Designing a nanobody against an archaeal adenylate kinase

The target is a putative adenylate kinase from a Thermoprotei archaeon, possibly a single domain of it: MSSKNSKVNRIIITGTPGVGKTSVSKKVASILNAKYVNLAEFVKSNKLFLEYDNELNSYIIDEEKTRKTLRRLLREYSRVVVDTHILTVFDPNAVDLAIVLRLNPKILLKRLKERNYSLSKIKVNIQAEMLGVCLSEAVEIFGLDKVAEVDTTARNLEEVVREVLNAIDHPNKYRPGKVDWSQLIYDDELMKYLV

The starting binder is a 117-residue nanobody: QVQLVESGGGLVQPGGSLRLSCAASRSLIGVLIYGWYRQAPGKERESVASHFVLSSPEYADSVKGRFTISRDNAKNTVYLQMNSLKPEDTAVYYCTTWDLSFEQNSWGQGTQVTVSS

Structure prediction before any mutation:
Amino acid sequence: MSSKNSKVNRIIITGTPGVGKTSVSKKVASILNAKYVNLAEFVKSNKLFLEYDNELNSYIIDEEKTRKTLRRLLREYSRVVVDTHILTVFDPNAVDLAIVLRLNPKILLKRLKERNYSLSKIKVNIQAEMLGVCLSEAVEIFGLDKVAEVDTTARNLEEVVREVLNAIDHPNKYRPGKVDWSQLIYDDELMKYLV
Amino acid sequence: QVQLVESGGGLVQPGGSLRLSCAASRSLIGVLIYGWYRQAPGKERESVASHFVLSSPEYADSVKGRFTISRDNAKNTVYLQMNSLKPEDTAVYYCTTWDLSFEQNSWGQGTQVTVSS
Repeated sequence: MSSKNSKVNRIIITGTPGVGKTSVSKKVASILNAKYVNLAEFVKSNKLFLEYDNELNSYIIDEEKTRKTLRRLLREYSRVVVDTHILTVFDPNAVDLAIVLRLNPKILLKRLKERNYSLSKIKVNIQAEMLGVCLSEAVEIFGLDKVAEVDTTARNLEEVVREVLNAIDHPNKYRPGKVDWSQLIYDDELMKYLV
Repeated sequence: QVQLVESGGGLVQPGGSLRLSCAASRSLIGVLIYGWYRQAPGKERESVASHFVLSSPEYADSVKGRFTISRDNAKNTVYLQMNSLKPEDTAVYYCTTWDLSFEQNSWGQGTQVTVSS
């Protein structure tokens, strides 16, 4: 089960935190014999940050240095799969396809609660998925013809990986705009994160 | 990091209006929370207005009904409409955004609003 589309070699797999990007990206990269990159780990190990913010317990990413380093990385390997929800650090011309994983917000909520996230952090991620923020950002940065949308709802890892590989081979079958969570704004459980 | 630049401050008479603008250096699509703070001389910084994008905007009690927060994604700009201004609204006003990708607040340098009787 390998991709035959030789024009798609610089691949981003993205989506709202908690949708399962990492396990999907690792498996896809393995199948494609591609270099796997987790952007958060890449930033840390290459010291691509300006400072550590002790109040936020997070790094402030040096975006320009990161963009330059990623551009070099993407040229160095014949095929690359980058796992990230941070898209602004990419040169759009260096990316062939961005694949946005979507997940029903009710299922996402369950996963975020298991991560012991604060109410505020759960709220931002639920609202981000309901609004399709990662999808909209991908389209704005890379253009509609470089973005594929994959719904992961009710699919196990192997099924999602198969859909992603098919999106690489046939990106027009996965055009953005097929996933819409707007009806879930009335869900009683999700309403707690919309007020 | 997104850069935020406030404008639209100035001197105004009591009862007047001002519209503050906050221009962002990149798209606001990834911004899930945006707001305005103010700091008067010798006082603590206080939240004036904040908006969690799918929720209702929240306002400090002292400005409810007089101030309105909004944004225009096409212009990458956040606004604060300030009506019925009072001398106690005199302060430096700061724009802030919180971005999903970086999970960090960004702050502008501020714009002075002076309401003189």

Residues are numbered sequentially along each chain, with no antibody numbering scheme. The site is largely helical. The binder's CDR1 loop reaches the acidic target residues E63, E137 and E140. CDR2 lies along target K123, V124, Q127 and L131 and meets the end of the chain at L194 and V195. CDR3 touches target P17, I86, V124 and the stretch from S58 to E63.

All structures and outcomes here are computed, from predicted complexes judged at their interface, and none is measured. Each round mutates the working design, the best so far, and is compared with it. Mutations always refer to the binder.

Round 1 combines I29R in CDR1 with Q104S in CDR3, and the pair ranks far worse. I29 had rested against target S136 and E137, while Q104 hydrogen-bonded to target S58 and the Y59 backbone and lay against I60. The mutant cannot be placed reliably on the target. Serine may be too short to do the glutamine's job, but either mutation could be responsible.

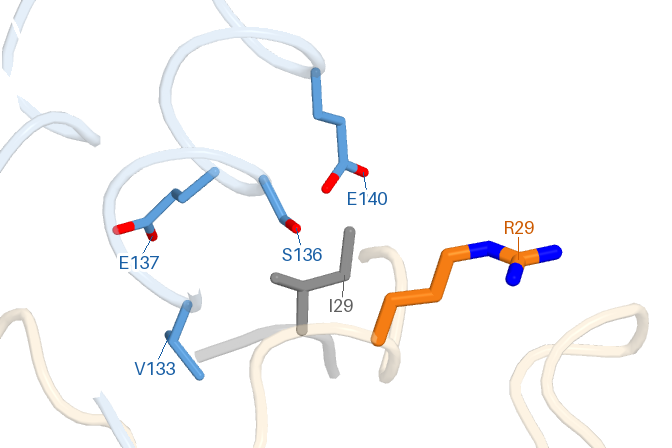
I29R near target S136, E137 and E140, with the old side chain gray, the new one orange and target residues blue. The close-ups each come from a single predicted structure, whose polar contacts are dashed; some don't hold up in repeat predictions, and the text doesn't count them.

Round 2 makes S55R in CDR2, and predicted binding is much weaker. The serine hydrogen-bonded to target Q127 and the L194 backbone and touched V195. With arginine, no dependable binding geometry emerges. A long, charged side chain probably fits poorly in this space.

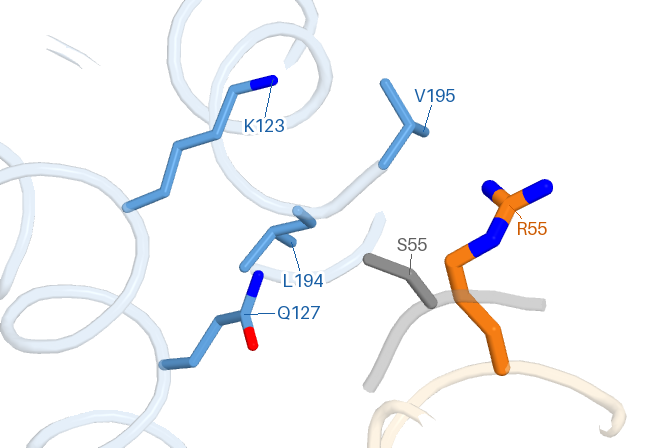
S55R with target Q127, L194 and V195.

Round 3 tries G30S in CDR1, which scores about the same. Glycine only grazed target V133 and E137. The serine adds a hydrogen bond to E137, but binder R26 stops packing against target T88, so gain and loss may cancel. The mutation is not kept.

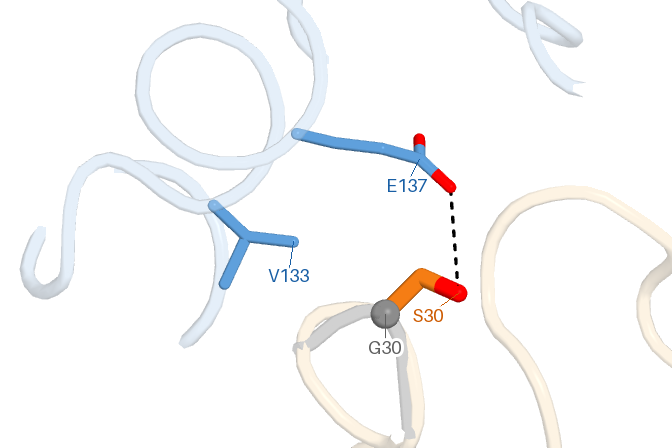
G30S beside target V133 and E137.

In round 4, F52W and S55G in CDR2 leave predicted binding essentially unchanged. Tryptophan keeps the phenylalanine's contacts with target K123 and V124 and trades Q127 for S120. Glycine gives up the serine's hydrogen bonds, and binder L54 loses touch with target L194. Unless the tryptophan is compensating, those bonds are dispensable, which suggests that arginine's problem at 55 is bulk or charge. Neither mutation goes forward.

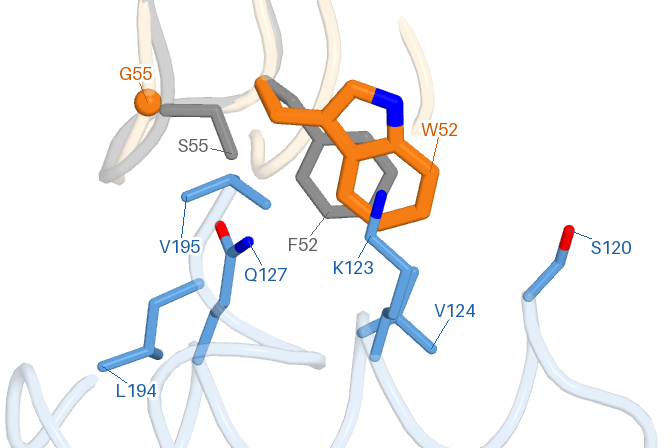
F52W and S55G with target S120, K123, V124, Q127 and L194.

Round 5 introduces L100V in CDR3, and by the model the nanobody is far less likely to bind. Leucine lay against target P17, whereas the valine variant has no convincing placement. Valine is shorter and branches close to the backbone, so it may fail to reach the target or may disturb the loop.

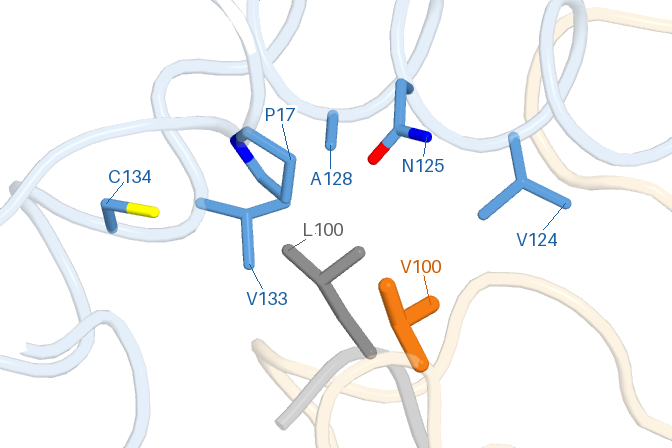
L100V with target P17, V124, A128 and V133.

Round 6 pairs S27D with I29F in CDR1 and scores far below the working design. S27 had hydrogen-bonded to target E140, and I29 sat on S136 and E137. The model finds no arrangement it can trust. Aspartate could be repelled by E140, and the ring could crowd the helix, but the two effects cannot be separated.

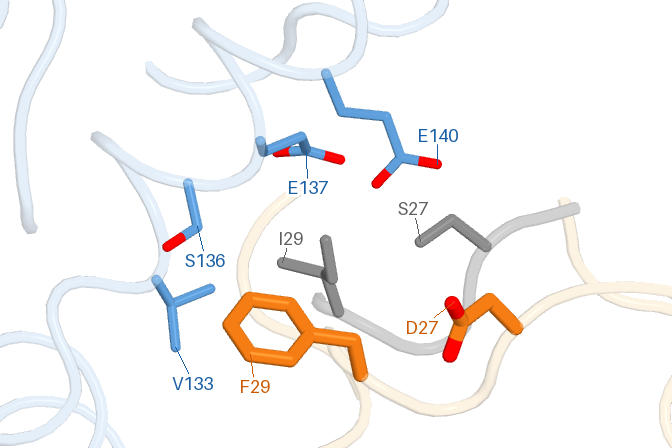
S27D and I29F near target S136, E137 and E140.

Round 7 changes CDR1 with I29V and G30I, which together are expected to hurt badly. Valine at 29 makes no lasting contact, and isoleucine at 30 takes over target S136 and E137 while also covering V133. Binder R26 and S27 lose their hydrogen bonds to target T88 and E140. Moving the bulk along by one residue seems to dislodge the loop's polar contacts.

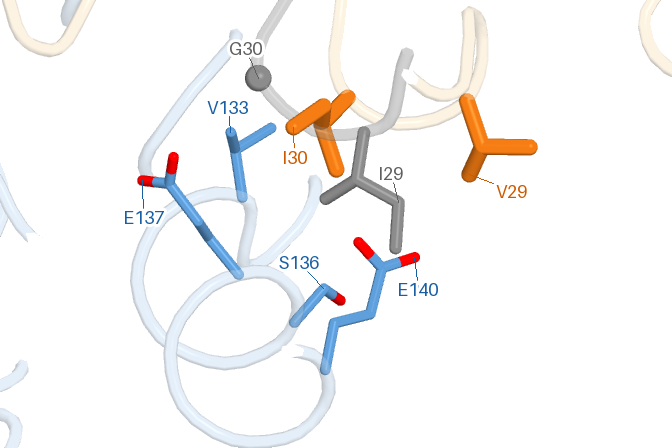
I29V and G30I against target V133, S136 and E137.

Round 8 swaps two CDR3 aromatics, W98Y and F102W, and predicted binding is much weaker. Tyrosine at 98 still rests on target V124. Tryptophan at 102 keeps target I61 but exchanges E63 for I86, and binder F52 shifts from target Q127 to S120. These modest changes do not explain so large a drop.

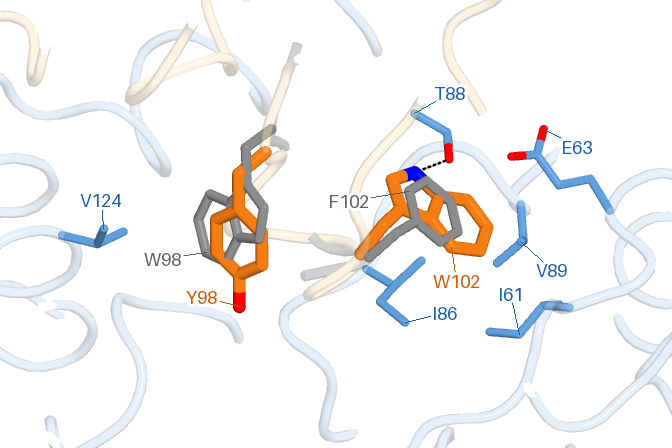
W98Y and F102W with target I61, E63, I86 and V124.

In round 9, L54W in CDR2 ranks far worse. Leucine nestled against target Q127, L131 and L194, with its backbone hydrogen-bonded to Q127. The tryptophan variant yields no reliable complex. Both residues are hydrophobic, so the likely problem is a rigid double ring too large for the space.

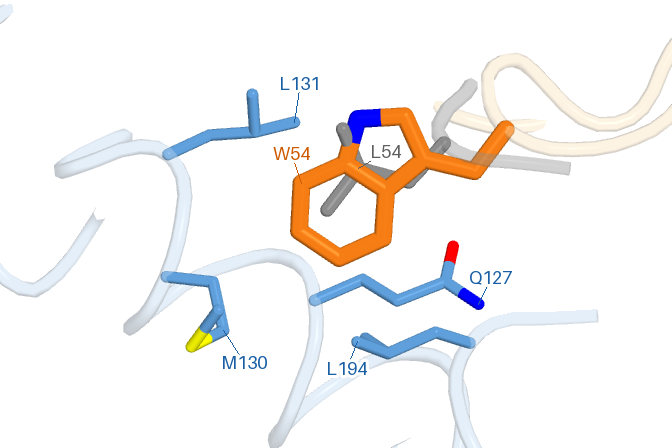
L54W among target Q127, M130, L131 and L194.

Round 10 makes I29P and G30M in CDR1, and the result scores below the working design. Proline leaves target S136 and E137 and only brushes V133, while methionine covers S136, E137 and E140. Binder R26 abandons target E63 and T88 for a salt bridge with E137. Binder F52 and W98 pick up target S120 and K121, apparently without making up the loss. As in round 7, a bulky residue at 30 accompanies a disturbed R26.

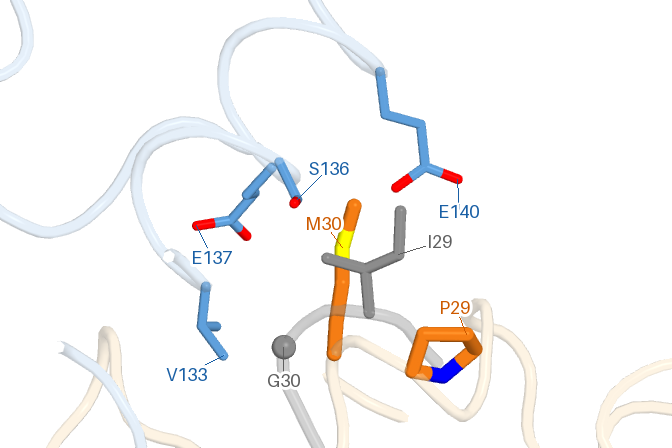
I29P and G30M with target V133, S136, E137 and E140.

Round 11 combines F52L in CDR2 with L100W in CDR3, and predicted binding is stronger. Leucine at 52 retains the contacts with target K123, V124 and Q127. At 100, where leucine touched only target P17, tryptophan also packs against T16, H85, V124, A128, V133 and C134 and hydrogen-bonds to N125. Its broad ring and NH group appear to suit a roomy, mostly nonpolar pocket, consistent with the shorter valine faring poorly. The contacts point to W100, although neither mutation is tested alone. Both enter the working design.

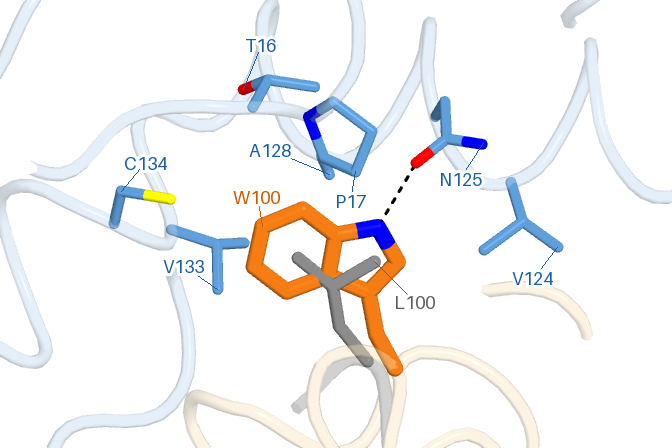
L100W among target P17, V124, N125, A128, V133 and C134.

Round 12 tries L32Y in CDR1, which is expected to hurt severely. Leucine sat on target V124 and A128. Tyrosine adds Q127, L131 and V133 and a hydrogen bond to the V124 backbone, and binder S101 gains a bond to target E137. However, binder R26 loses its salt bridge with target E63, S27 its bond to E140, and I29 its contact with S136. The larger ring probably pushes the rest of CDR1 out of place.

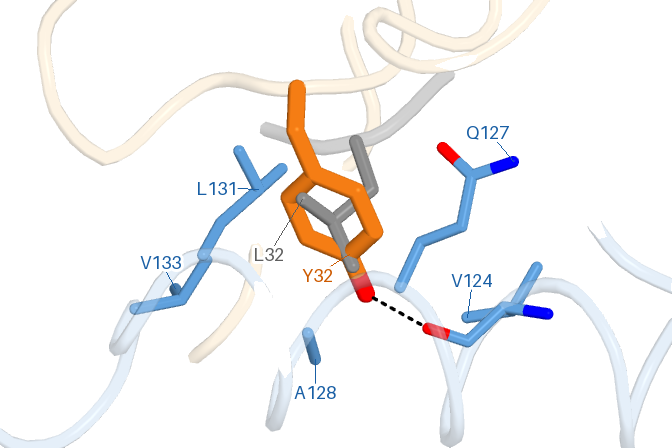
L32Y with target V124, Q127, A128, L131 and V133.

With L52R in CDR2, round 13 ranks about level with the working design. Arginine leaves target K123 and V124, keeps Q127 and reaches V195. Binder L54 and S55 lose their hydrogen bonds to Q127 and I33 leaves V124, while binder I29 and S101 gain contacts with target E140 and E137. Position 52 seems tolerant, and leucine stays.

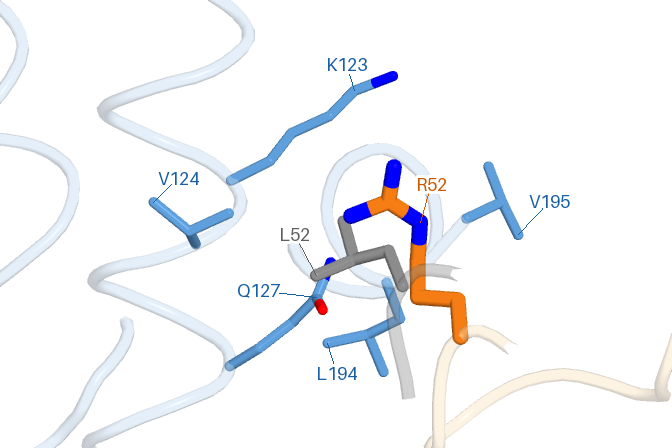
L52R with target K123, V124, Q127 and V195.

Round 14 makes F102Y in CDR3, and the design is more likely to bind, by the model. The ring keeps its contacts with target I61, E63, I86 and V89, and the added hydroxyl can account for a new hydrogen bond to T88. Gaining a polar partner without giving up packing is the likely benefit. Y102 joins the working design.

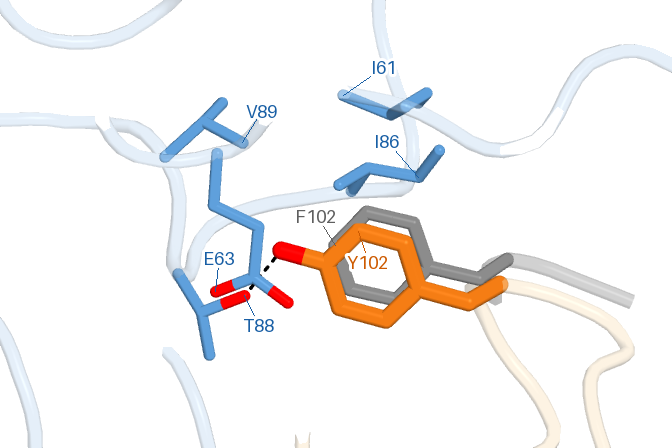
F102Y with target I61, E63, I86, T88 and V89.

Round 15 tests S101H in CDR3, and predicted binding is weaker. Serine packed on target H85 and I86, with a backbone hydrogen bond to H85. Histidine stays engaged with both and adds packing and a hydrogen bond with target E137, which binder G30 now also bonds through its backbone. But binder Q104 loses its hold on target Y59 and I60, suggesting that the ring displaces the end of CDR3.

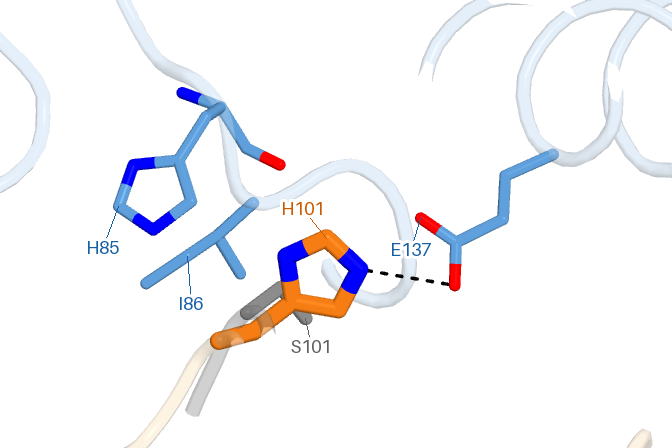
S101H beside target H85, I86 and E137.

Round 16 pairs G30S in CDR1 with S101D in CDR3 and scores above the working design. Serine at 30, like glycine, only skims target V133 and E137. Aspartate at 101 keeps the backbone bond to target H85, loses the packing on H85 and I86, and sits near the like-charged E137. Binder D99 is no longer close to E137, but that was also true in round 15. The contacts do not explain the gain, and although G30S was neutral earlier, that was in a different design. Both mutations are kept.

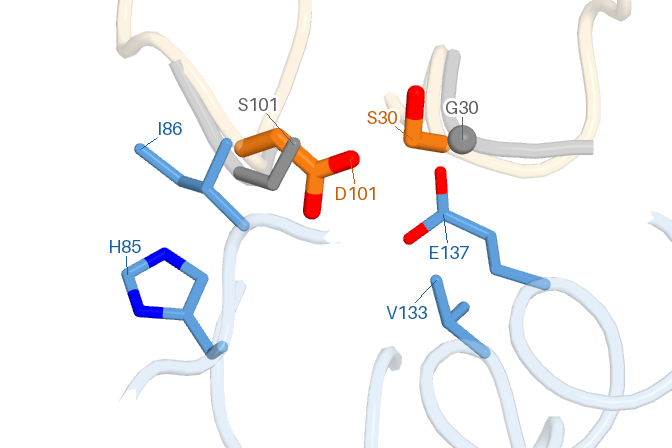
G30S and S101D with target H85, I86, V133 and E137.

The best design overall carries G30S, F52L, L100W, S101D and F102Y. It ranks far better than the start, and its interface is predicted with confidence: QVQLVESGGGLVQPGGSLRLSCAASRSLISVLIYGWYRQAPGKERESVASHLVLSSPEYADSVKGRFTISRDNAKNTVYLQMNSLKPEDTAVYYCTTWDWDYEQNSWGQGTQVTVSS

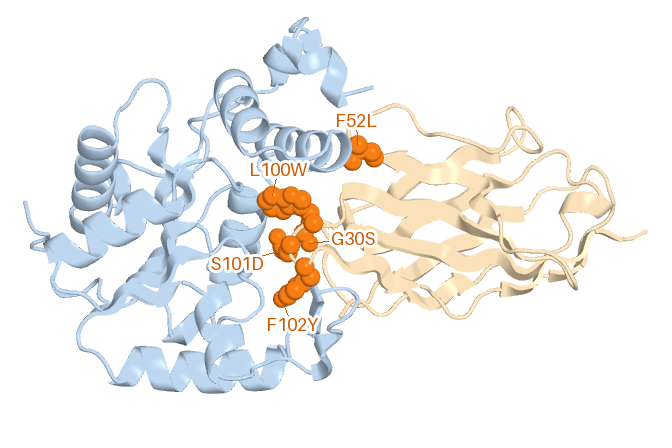
The final complex, with the target pale blue, the binder pale orange and side chains that differ from the start as orange spheres.

The predictions favor a binder anchored by CDR3, with tryptophan at 100 filling the pocket around target P17, V124, A128 and V133, and tyrosine at 102 packing on target I61 and I86 while bonding to T88. In CDR1 they favor keeping R26 paired with target E63, S27 with E140, and I29 against S136 and E137, though none of these binder residues is mutated alone. Binder positions 32 and 54 suit leucine, W98 and Q104 are best left in place, and 52 accepts varied side chains.

The predictions also favor small residues at binder positions 30, 55 and 101, and argue against large aromatics at 32 or 54, arginine at 55, histidine at 101 and valine at 100. On this target, added contacts are expected to help most when they leave the neighboring ones intact.